# An antibody Fv against the chi subunit of DNA polymerase III

A tryptophan, with its broad aromatic ring, stood out at this site on the chi subunit of gammaproteobacterial DNA polymerase III. It shared a helix with several acidic residues, and nearby loops offered a phenylalanine, prolines and glycines. The structures and effects described here came from a computational model and remain plausible but untested predictions.

Target sequence: MNQGCFYLLPDHAGPDAPEQLACRLATDAYRQGLGVFIHTRDQAQAEALDELLWQQSPDSFVAHNLQGEGPRQGAPVVIGWQAPHQGRPLLINLAPQAPAFARRFNRLLDFVPPDEAGKQLARERFKAYRQAGVELTTAPAPSQTEDA

Starting Fv: VH: EVQLQESGPSLVKPSQTLSLTCSVTGDSVTRIRWSWIRKFPGNKLEYMGYISLSGKAYYHPSLKSRISITRDTSKNQHYLQLSSVTTEDTATYYCANFFASYWGEGTLVTVSA VL: DIVLTQSPATLSVTPGDSVSLSCRASQSIGGGLHWYQQKSHESPRLLIKYANMLESGIPSRFSGSGSGTDFTLSINSVETEDFGMYFCQQQRHRLMTFGGGTKLEIK

Here is the predicted structure of the unmutated complex.
Amino acid sequence: MNQGCFYLLPDHAGPDAPEQLACRLATDAYRQGLGVFIHTRDQAQAEALDELLWQQSPDSFVAHNLQGEGPRQGAPVVIGWQAPHQGRPLLINLAPQAPAFARRFNRLLDFVPPDEAGKQLARERFKAYRQAGVELTTAPAPSQTEDA
Amino acid sequence: EVQLQESGPSLVKPSQTLSLTCSVTGDSVTRIRWSWIRKFPGNKLEYMGYISLSGKAYYHPSLKSRISITRDTSKNQHYLQLSSVTTEDTATYYCANFFASYWGEGTLVTVSA
Amino acid sequence: DIVLTQSPATLSVTPGDSVSLSCRASQSIGGGLHWYQQKSHESPRLLIKYANMLESGIPSRFSGSGSGTDFTLSINSVETEDFGMYFCQQQRHRLMTFGGGTKLEIK
Repeated sequence: MNQGCFYLLPDHAGPDAPEQLACRLATDAYRQGLGVFIHTRDQAQAEALDELLWQQSPDSFVAHNLQGEGPRQGAPVVIGWQAPHQGRPLLINLAPQAPAFARRFNRLLDFVPPDEAGKQLARERFKAYRQAGVELTTAPAPSQTEDA
Repeated sequence: EVQLQESGPSLVKPSQTLSLTCSVTGDSVTRIRWSWIRKFPGNKLEYMGYISLSGKAYYHPSLKSRISITRDTSKNQHYLQLSSVTTEDTATYYCANFFASYWGEGTLVTVSA
Repeated sequence: DIVLTQSPATLSVTPGDSVSLSCRASQSIGGGLHWYQQKSHESPRLLIKYANMLESGIPSRFSGSGSGTDFTLSINSVETEDFGMYFCQQQRHRLMTFGGGTKLEIK
């Protein structure tokens, strides 16, 4: 059974909050030895994520590459905007449409942005994943809230 | 399946521009980032720079004023130009993918009067 | 700039020996280190990616370890085809650098 989670971004989330959270989730998965494919809407978003991961401190090092660029088997974390050749356990989706290849992954993570247009697209992705047989939950996004 | 082949002159005079071509077969020059690496006499390797997916080039600081990396998508090639060469630029020049997991055969370029 | 210092510069061994090659980074690079082999008249060949991940098609006698600043390439029971140059390369930054190399030669 494929499983998925939609993270609910807070109302005041900045425009880059999905990308920042994706890097944190990929870092957590990498630390657990779990392979990740981060699916982006386009090349520009993939390059932005590549740069964000490079900017992380050495204590948060994540072995990653853009799709097709790495060593023969790729890095543990791969970022791309096209269907992957190789399977990985975890999909993190940042694209507006549900990827047709989502069923290839044991788990998937997706995001619900705070704006209404983004929420509408997220509802469409949720529906598409459910129709593909993915068991879905929702959760609040892990917060950067500094003060309680 | 992916093959990289360097081509260009084997001898270049000091102060001229060294121009090399990397021909890519089995892949697209726009699918990934591509790089140039050289090996000096004495077995020292130097990463020279790369061309990004969008076509922007990034260069090692020691070469920044003299180097240009470009591509031609219709010919499926990418190129190295190194200006104002000296005998210190004598090396074997390789093209490779960005992560240097696939390398061309290399081409020796001698800079000599 | 991140400087990689490889030691020893030359290592003379008999086939069947087990060896370790060292690479030290001038600052922490996490796990962003690769190892290459270059035999005479060949292009460099990737052996180990990200400090400890064996590249596909590379014999299991090769292994890598380390994180931060100190990294080791180990060859368990050196074979005659293993002689040549070994380079480390950092990929902590997009503009990579190489170590000076270790020559592995027959005693």

Numbering runs sequentially along each chain, without an antibody scheme. Binder residues are marked VH or VL, and unmarked residues belong to the target. Each trial was made on the incumbent, the best design up to that point, and compared with it.

## Trial 1: VH Trp32 and VL Thr30

Tryptophan in place of VH Ile32, with threonine in place of VL Gly30, was predicted to be neutral. In CDR-H1, isoleucine had rested against Gly68 and Glu69, whereas the larger ring only grazed Gly68. The threonine settled against Phe61, so gains and losses may have cancelled. Neither edit was kept.

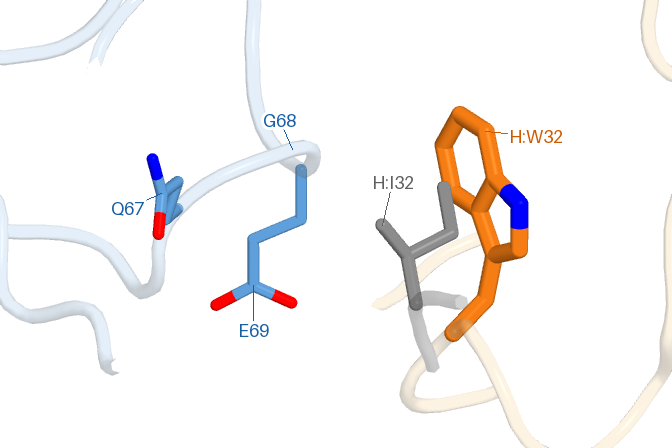
Tryptophan in place of VH Ile32 near Gly68 and Glu69, with the old side chain gray, the new one orange and target residues blue. Each close-up shows one of several predicted models, with close polar atoms joined by dashes; some don't hold up in repeat predictions, and the text doesn't count them.

## Trial 2: VH Tyr31, Tyr32 and Leu98

Tyrosines in place of VH Arg31 and VH Ile32, with leucine in place of VH Phe98, left computed binding about level. The tyrosines only skimmed the Gly68–Glu69 stretch on which their predecessors had packed, while leucine preserved the contact with Trp54. The starting design remained the incumbent.

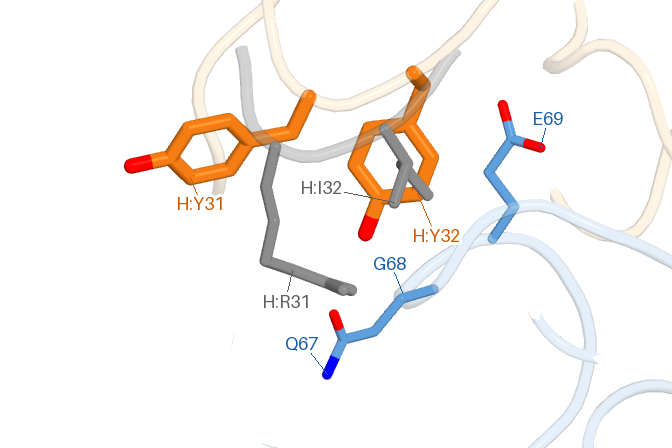
Tyrosines in place of VH Arg31 and VH Ile32, beside Gln67, Gly68 and Glu69.

## Trial 3: VL Trp50 and Val56

Tryptophan in place of VL Tyr50 and valine in place of VL Ser56 were together predicted to boost binding. The tyrosine in CDR-L2 had covered Ala63, Ala75 and Pro76. Tryptophan kept both alanines and reached Phe61 and Pro71, a nonpolar surface suited to a wide ring. Valine packed against Arg72 and Gln73, which serine had hardly met. Either could have supplied the gain, and both were carried forward.

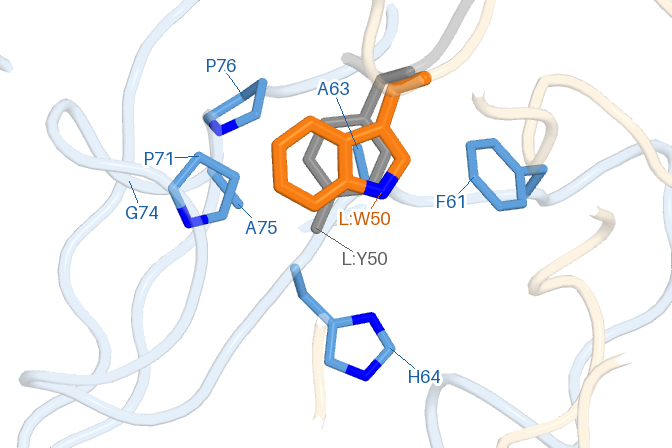
Tryptophan in place of VL Tyr50, among Phe61, Ala63, Pro71, Ala75 and Pro76.

## Trial 4: VH Arg52, VH Tyr98 and VL Trp91

Computed binding went down with arginine in place of VH Ser52, tyrosine in place of VH Phe98 and tryptophan in place of VL Gln91. Serine had lain at the edge of Glu47, but arginine found no lasting partner. Tyrosine gave up the phenylalanine's packing on Trp54, and the new tryptophan, like the glutamine, only brushed that ring. The added bulk apparently bought little, and the incumbent stood.

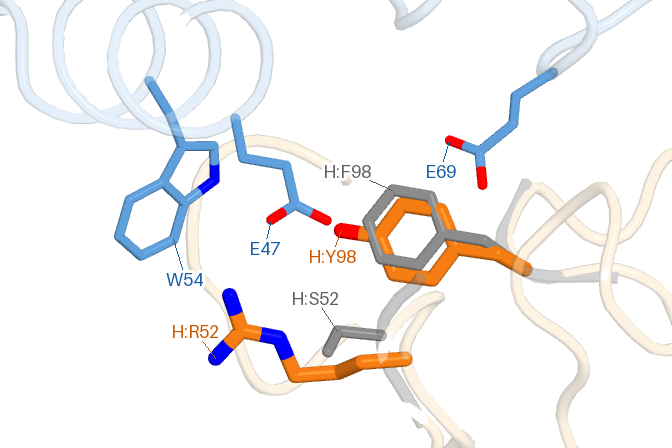
Arginine in place of VH Ser52 and tyrosine in place of VH Phe98, with Glu47, Trp54 and Glu69.

## Trial 5: VH Leu98, VH Tyr99 and VL Tyr91

A variant with leucine in place of VH Phe98 and tyrosines in place of VH Phe99 and VL Gln91 scored level with the incumbent and was set aside. Leucine left Trp54, but VL Tyr91 packed there, perhaps compensating. In CDR-H3, VH Tyr99 retained the phenylalanine's contacts with Asn65, Glu69 and Gly70, though not Pro71.

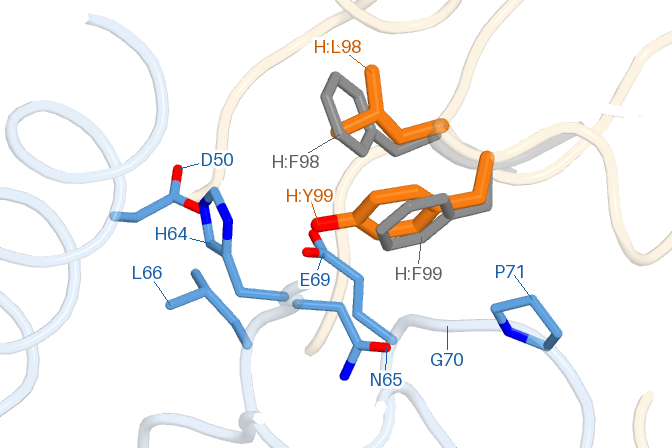
Leucine in place of VH Phe98 and tyrosine in place of VH Phe99, near Asn65, Glu69, Gly70 and Pro71.

## Trial 6: VL Lys53 and Val55

Lysine in place of VL Met53, with valine in place of VL Glu55, was predicted to diminish binding. Methionine had lain on Pro76 and glutamate had lightly touched Pro71 and Arg72. Neither replacement held a contact, and VL Val56 lost Arg72. CDR-L2 seemed to have loosened its grip, and the edits were dropped.

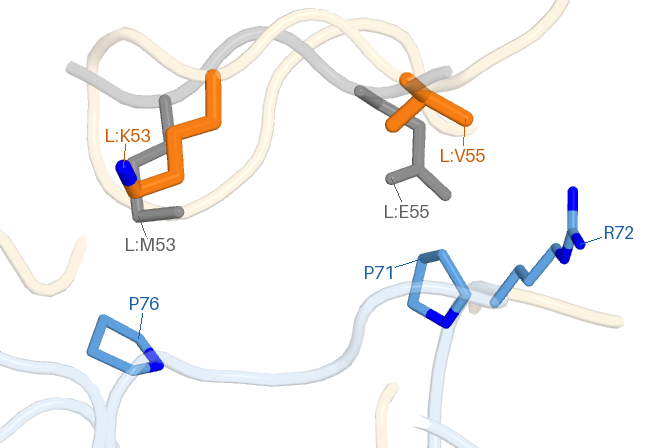
Lysine in place of VL Met53 and valine in place of VL Glu55, with Pro71, Arg72 and Pro76.

## Trial 7: VH Tyr98, VH Gly99 and VL Asn92

Tyrosine in place of VH Phe98, glycine in place of VH Phe99 and asparagine in place of VL Arg92 scored below the incumbent. Packing on Trp54 faded, and glycine had no side chain to cover Asn65 and Glu69 through Pro71. The short asparagine lost the arginine's hydrogen bonds to the backbone of Trp54 and Gln56. Any of these losses could have mattered.

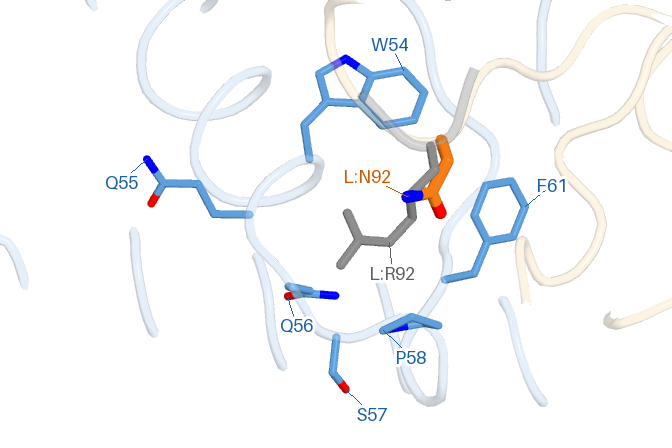
Asparagine in place of VL Arg92, near Trp54, Gln56, Pro58 and Phe61.

## Trial 8: VH Glu32

Glutamate in place of VH Ile32 was predicted to be neutral and was not retained. It packed on Glu69 as isoleucine had, but brought like charges together, and its neighbours lost hydrogen bonds to the target loop. The contacts did not explain why this cost so little.

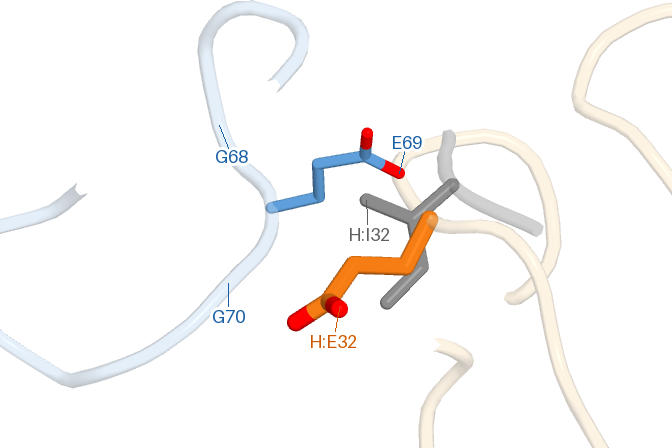
Glutamate in place of VH Ile32, beside Gly68, Glu69 and Gly70.

## Trial 9: VH Thr99 and VL Leu30

With threonine in place of VH Phe99 and leucine in place of VL Gly30, computed binding went down. Threonine kept only Gly70 from the phenylalanine's broad footprint. Leucine added packing on Asp59 and Phe61, but nearby VL residues let go of Pro58. As in trial 7, a small residue at VH position 99 may have left too much uncovered. The incumbent stayed.

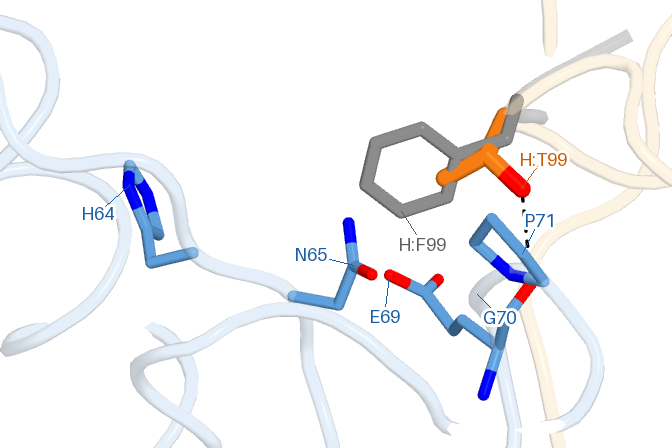
Threonine in place of VH Phe99, with Asn65, Glu69, Gly70 and Pro71.

## Trial 10: VH Ile98, VL Leu32 and VL Phe94

Isoleucine in place of VH Phe98, leucine in place of VL Gly32 and phenylalanine in place of VL Arg94 were predicted to be strongly deleterious. VL Phe94 still packed on Trp54 but could not reproduce the arginine's salt bridge to Glu51. Isoleucine met Glu69 instead of Trp54. Leucine reached Phe61 and Ala63 while VL Trp50 lost Phe61, suggesting competition for space. All were discarded.

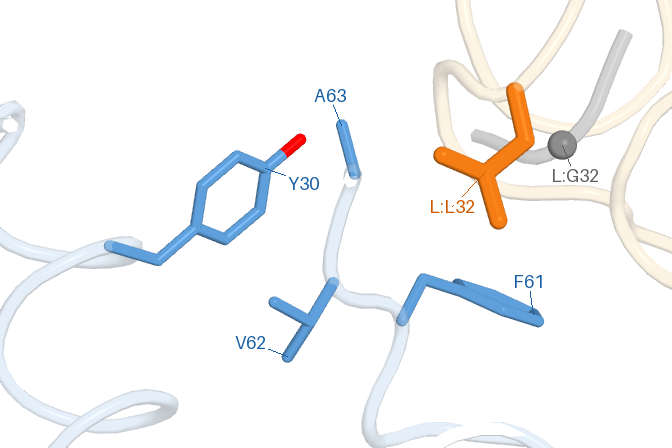
Leucine in place of VL Gly32, near Tyr30, Phe61 and Ala63.

## Trial 11: VH Met32, VL Asp30 and VL Pro56

Methionine in place of VH Ile32, aspartate in place of VL Gly30 and proline in place of VL Val56 scored below the incumbent. Methionine preserved the contact with Glu69, and aspartate packed on Phe61, an unpromising partner for a charge. Proline abandoned the valine's hold on Arg72 and Gln73, a plausible contributor to the decline.

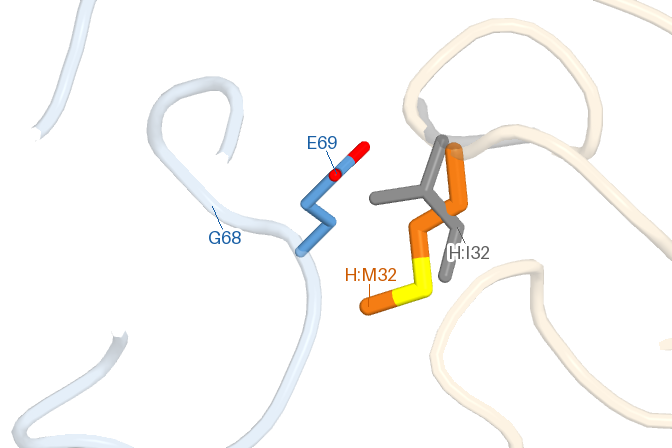
Methionine in place of VH Ile32, beside Gly68 and Glu69.

## Trial 12: VH Glu33, VH Tyr99 and VL Asp55

Computed binding went down sharply with glutamate in place of VH Arg33, tyrosine in place of VH Phe99 and aspartate in place of VL Glu55. Arginine had formed salt bridges with Asp50 and Glu69, whereas glutamate set a like charge against Glu69. Repulsion was a likely cause, since the tyrosine kept its packing and added a hydrogen bond to the His64 backbone, and the aspartate surrendered only faint contacts. The incumbent was unchanged.

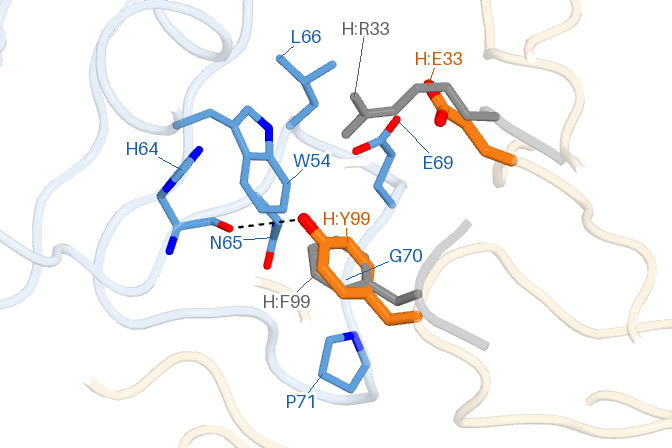
Glutamate in place of VH Arg33 and tyrosine in place of VH Phe99, with His64, Asn65, Glu69 and Pro71.

## Trial 13: VL Leu49

Leucine in place of VL Lys49, a framework residue, was predicted to be beneficial. Both side chains packed on Pro71, so the contacts alone did not account for the gain. Leucine probably matched the nonpolar proline ring better, with no charge to strip of water. This variant became the incumbent.

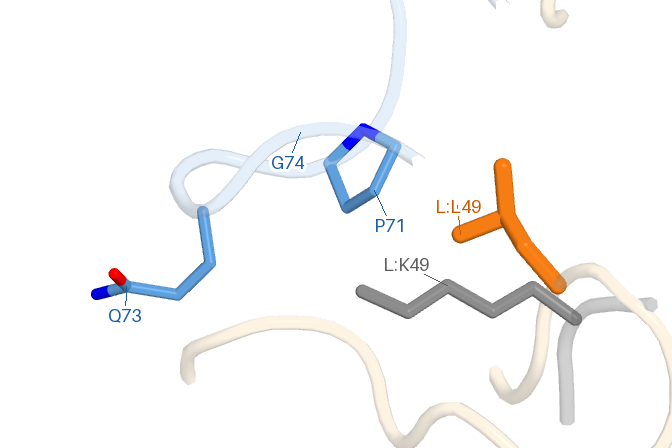
Leucine in place of VL Lys49, with Pro71, Gln73 and Gly74.

## Trial 14: VH Ala33, VH Met99 and VL Met31

Computed binding went up with alanine in place of VH Arg33 and methionines in place of VH Phe99 and VL Gly31. Alanine gave up the salt bridges but packed on Glu69, and VH Leu53 gained a backbone hydrogen bond with that residue. VH Met99 kept Asn65 and Gly70 and traded Glu69 for Pro71, while VL Met31 lay on Phe61, which glycine had scarcely reached.

The arginine was thus dispensable in this combination, suggesting that trial 12 had suffered more from the added negative charge than from the lost bridges. All three edits were carried forward, their separate shares unknown.

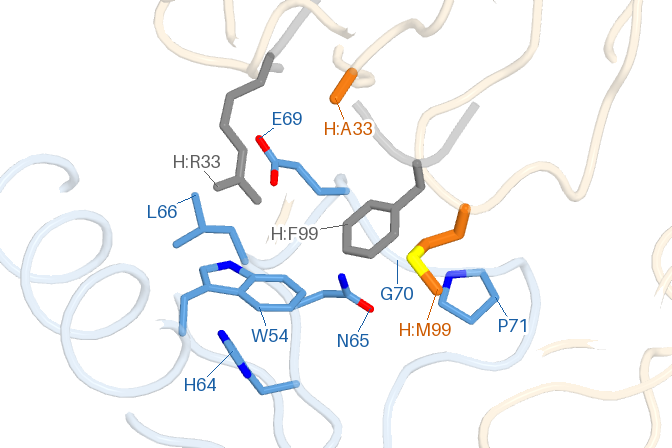
Alanine in place of VH Arg33 and methionine in place of VH Phe99, with Asn65, Glu69, Gly70 and Pro71.

## Trial 15: VL Phe54, Ile55 and Glu94

Phenylalanine in place of VL Leu54, isoleucine in place of VL Glu55 and glutamate in place of VL Arg94 scored far below the incumbent. The model could not place this variant reliably, so its contacts were unknown. VL Leu54 had made a backbone hydrogen bond with Gln73, and VL Arg94 had by now bridged both Asp50 and Glu51. A glutamate facing that acidic pair would be expected to repel it, although the charge reversal was not tested alone.

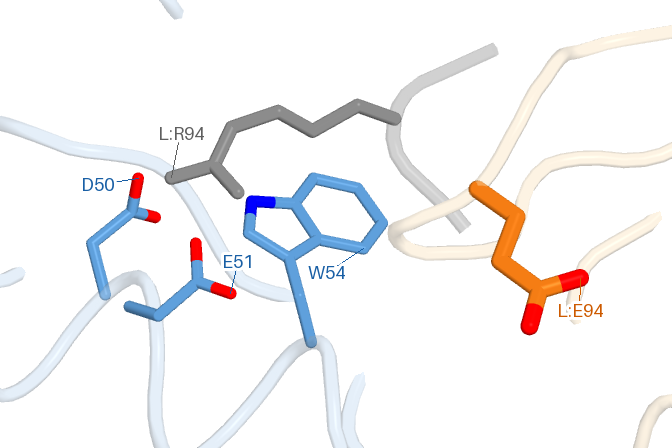
Glutamate in place of VL Arg94, laid onto the earlier design's pose beside Asp50, Glu51 and Trp54.

## Trial 16: VL Leu31 and Ser56

Leucine in place of VL Met31, with serine in place of VL Val56, was predicted to diminish binding, and neither was kept. Leucine still packed on Phe61, but serine only brushed Gln73, where valine had rested. Together with trial 11, this hinted that the valine contributed.

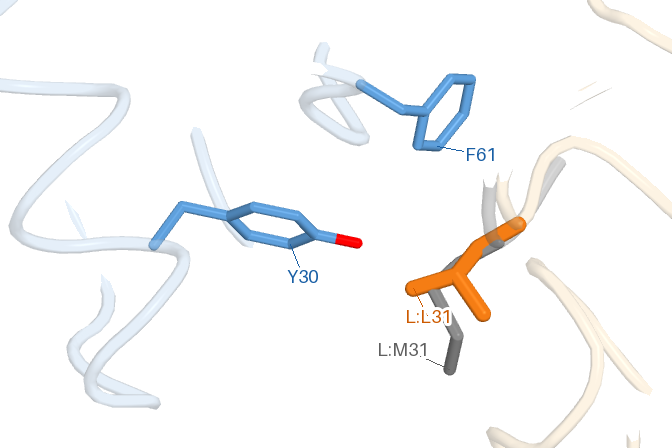
Leucine in place of VL Met31, with Tyr30 and Phe61.

## Trial 17: VH Tyr99, VL Tyr50 and VL Glu53

Tyrosines in place of VH Met99 and VL Trp50, with glutamate in place of VL Met53, were predicted to be strongly deleterious. VH Tyr99 exchanged Asn65 for Glu69. The smaller ring of VL Tyr50 lost Phe61 and Pro71, glutamate lost the methionine's contact with Gln73, and VL Leu54 lost its hydrogen bond there. The retreat of CDR-L2 offered the likeliest explanation.

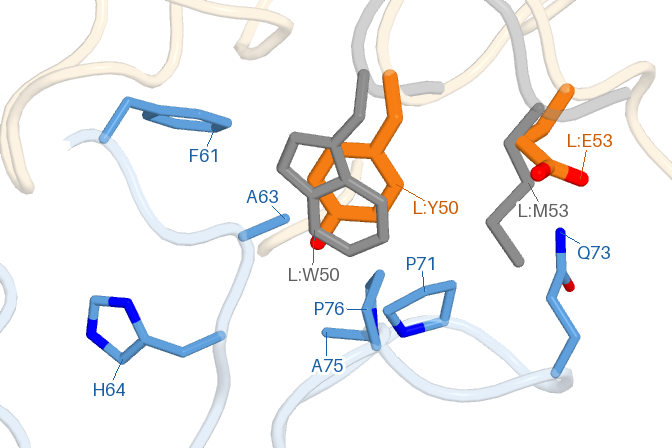
Tyrosine in place of VL Trp50 and glutamate in place of VL Met53, with Phe61, Ala63, Pro71, Gln73 and Pro76.

## The final design and what the target wants

The best design came from trial 14 and carried VH Ala33 and Met99 with VL Met31, Leu49, Trp50 and Val56. Its predicted binding was far above that of the starting Fv, and its interface was modelled with confidence.

Final Fv: VH: EVQLQESGPSLVKPSQTLSLTCSVTGDSVTRIAWSWIRKFPGNKLEYMGYISLSGKAYYHPSLKSRISITRDTSKNQHYLQLSSVTTEDTATYYCANFMASYWGEGTLVTVSA VL: DIVLTQSPATLSVTPGDSVSLSCRASQSIGMGLHWYQQKSHESPRLLILWANMLEVGIPSRFSGSGSGTDFTLSINSVETEDFGMYFCQQQRHRLMTFGGGTKLEIK

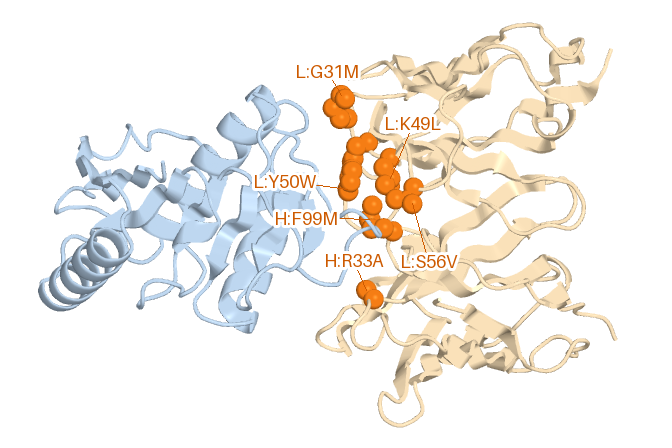
The whole final complex, with the target pale blue, the binder pale orange and side chains that differ from the start as orange spheres.

The predictions favored nonpolar cover for the target's loops: a broad ring at VL Trp50 spanning Phe61, Ala63, Pro71, Ala75 and Pro76, VL Leu49 on Pro71, VL Met31 on Phe61, and VL Met53 and Val56 against Gln73. VH position 99 appeared to need a sizeable side chain, such as methionine, over Asn65 and Gly70. Only the leucine's benefit was isolated.

On the helix, they favored a positive charge at VL Arg94 facing Asp50 and Glu51, with VH Phe98 on Trp54 and VL Arg92 hydrogen-bonding to the nearby backbone. Near Glu69, a small neutral residue served at VH position 33, and VH position 32 was tolerant. The changes to avoid, judging from combined edits, were acids at VH 33 or VL 94, charges at VL 53, and small residues at VH 99.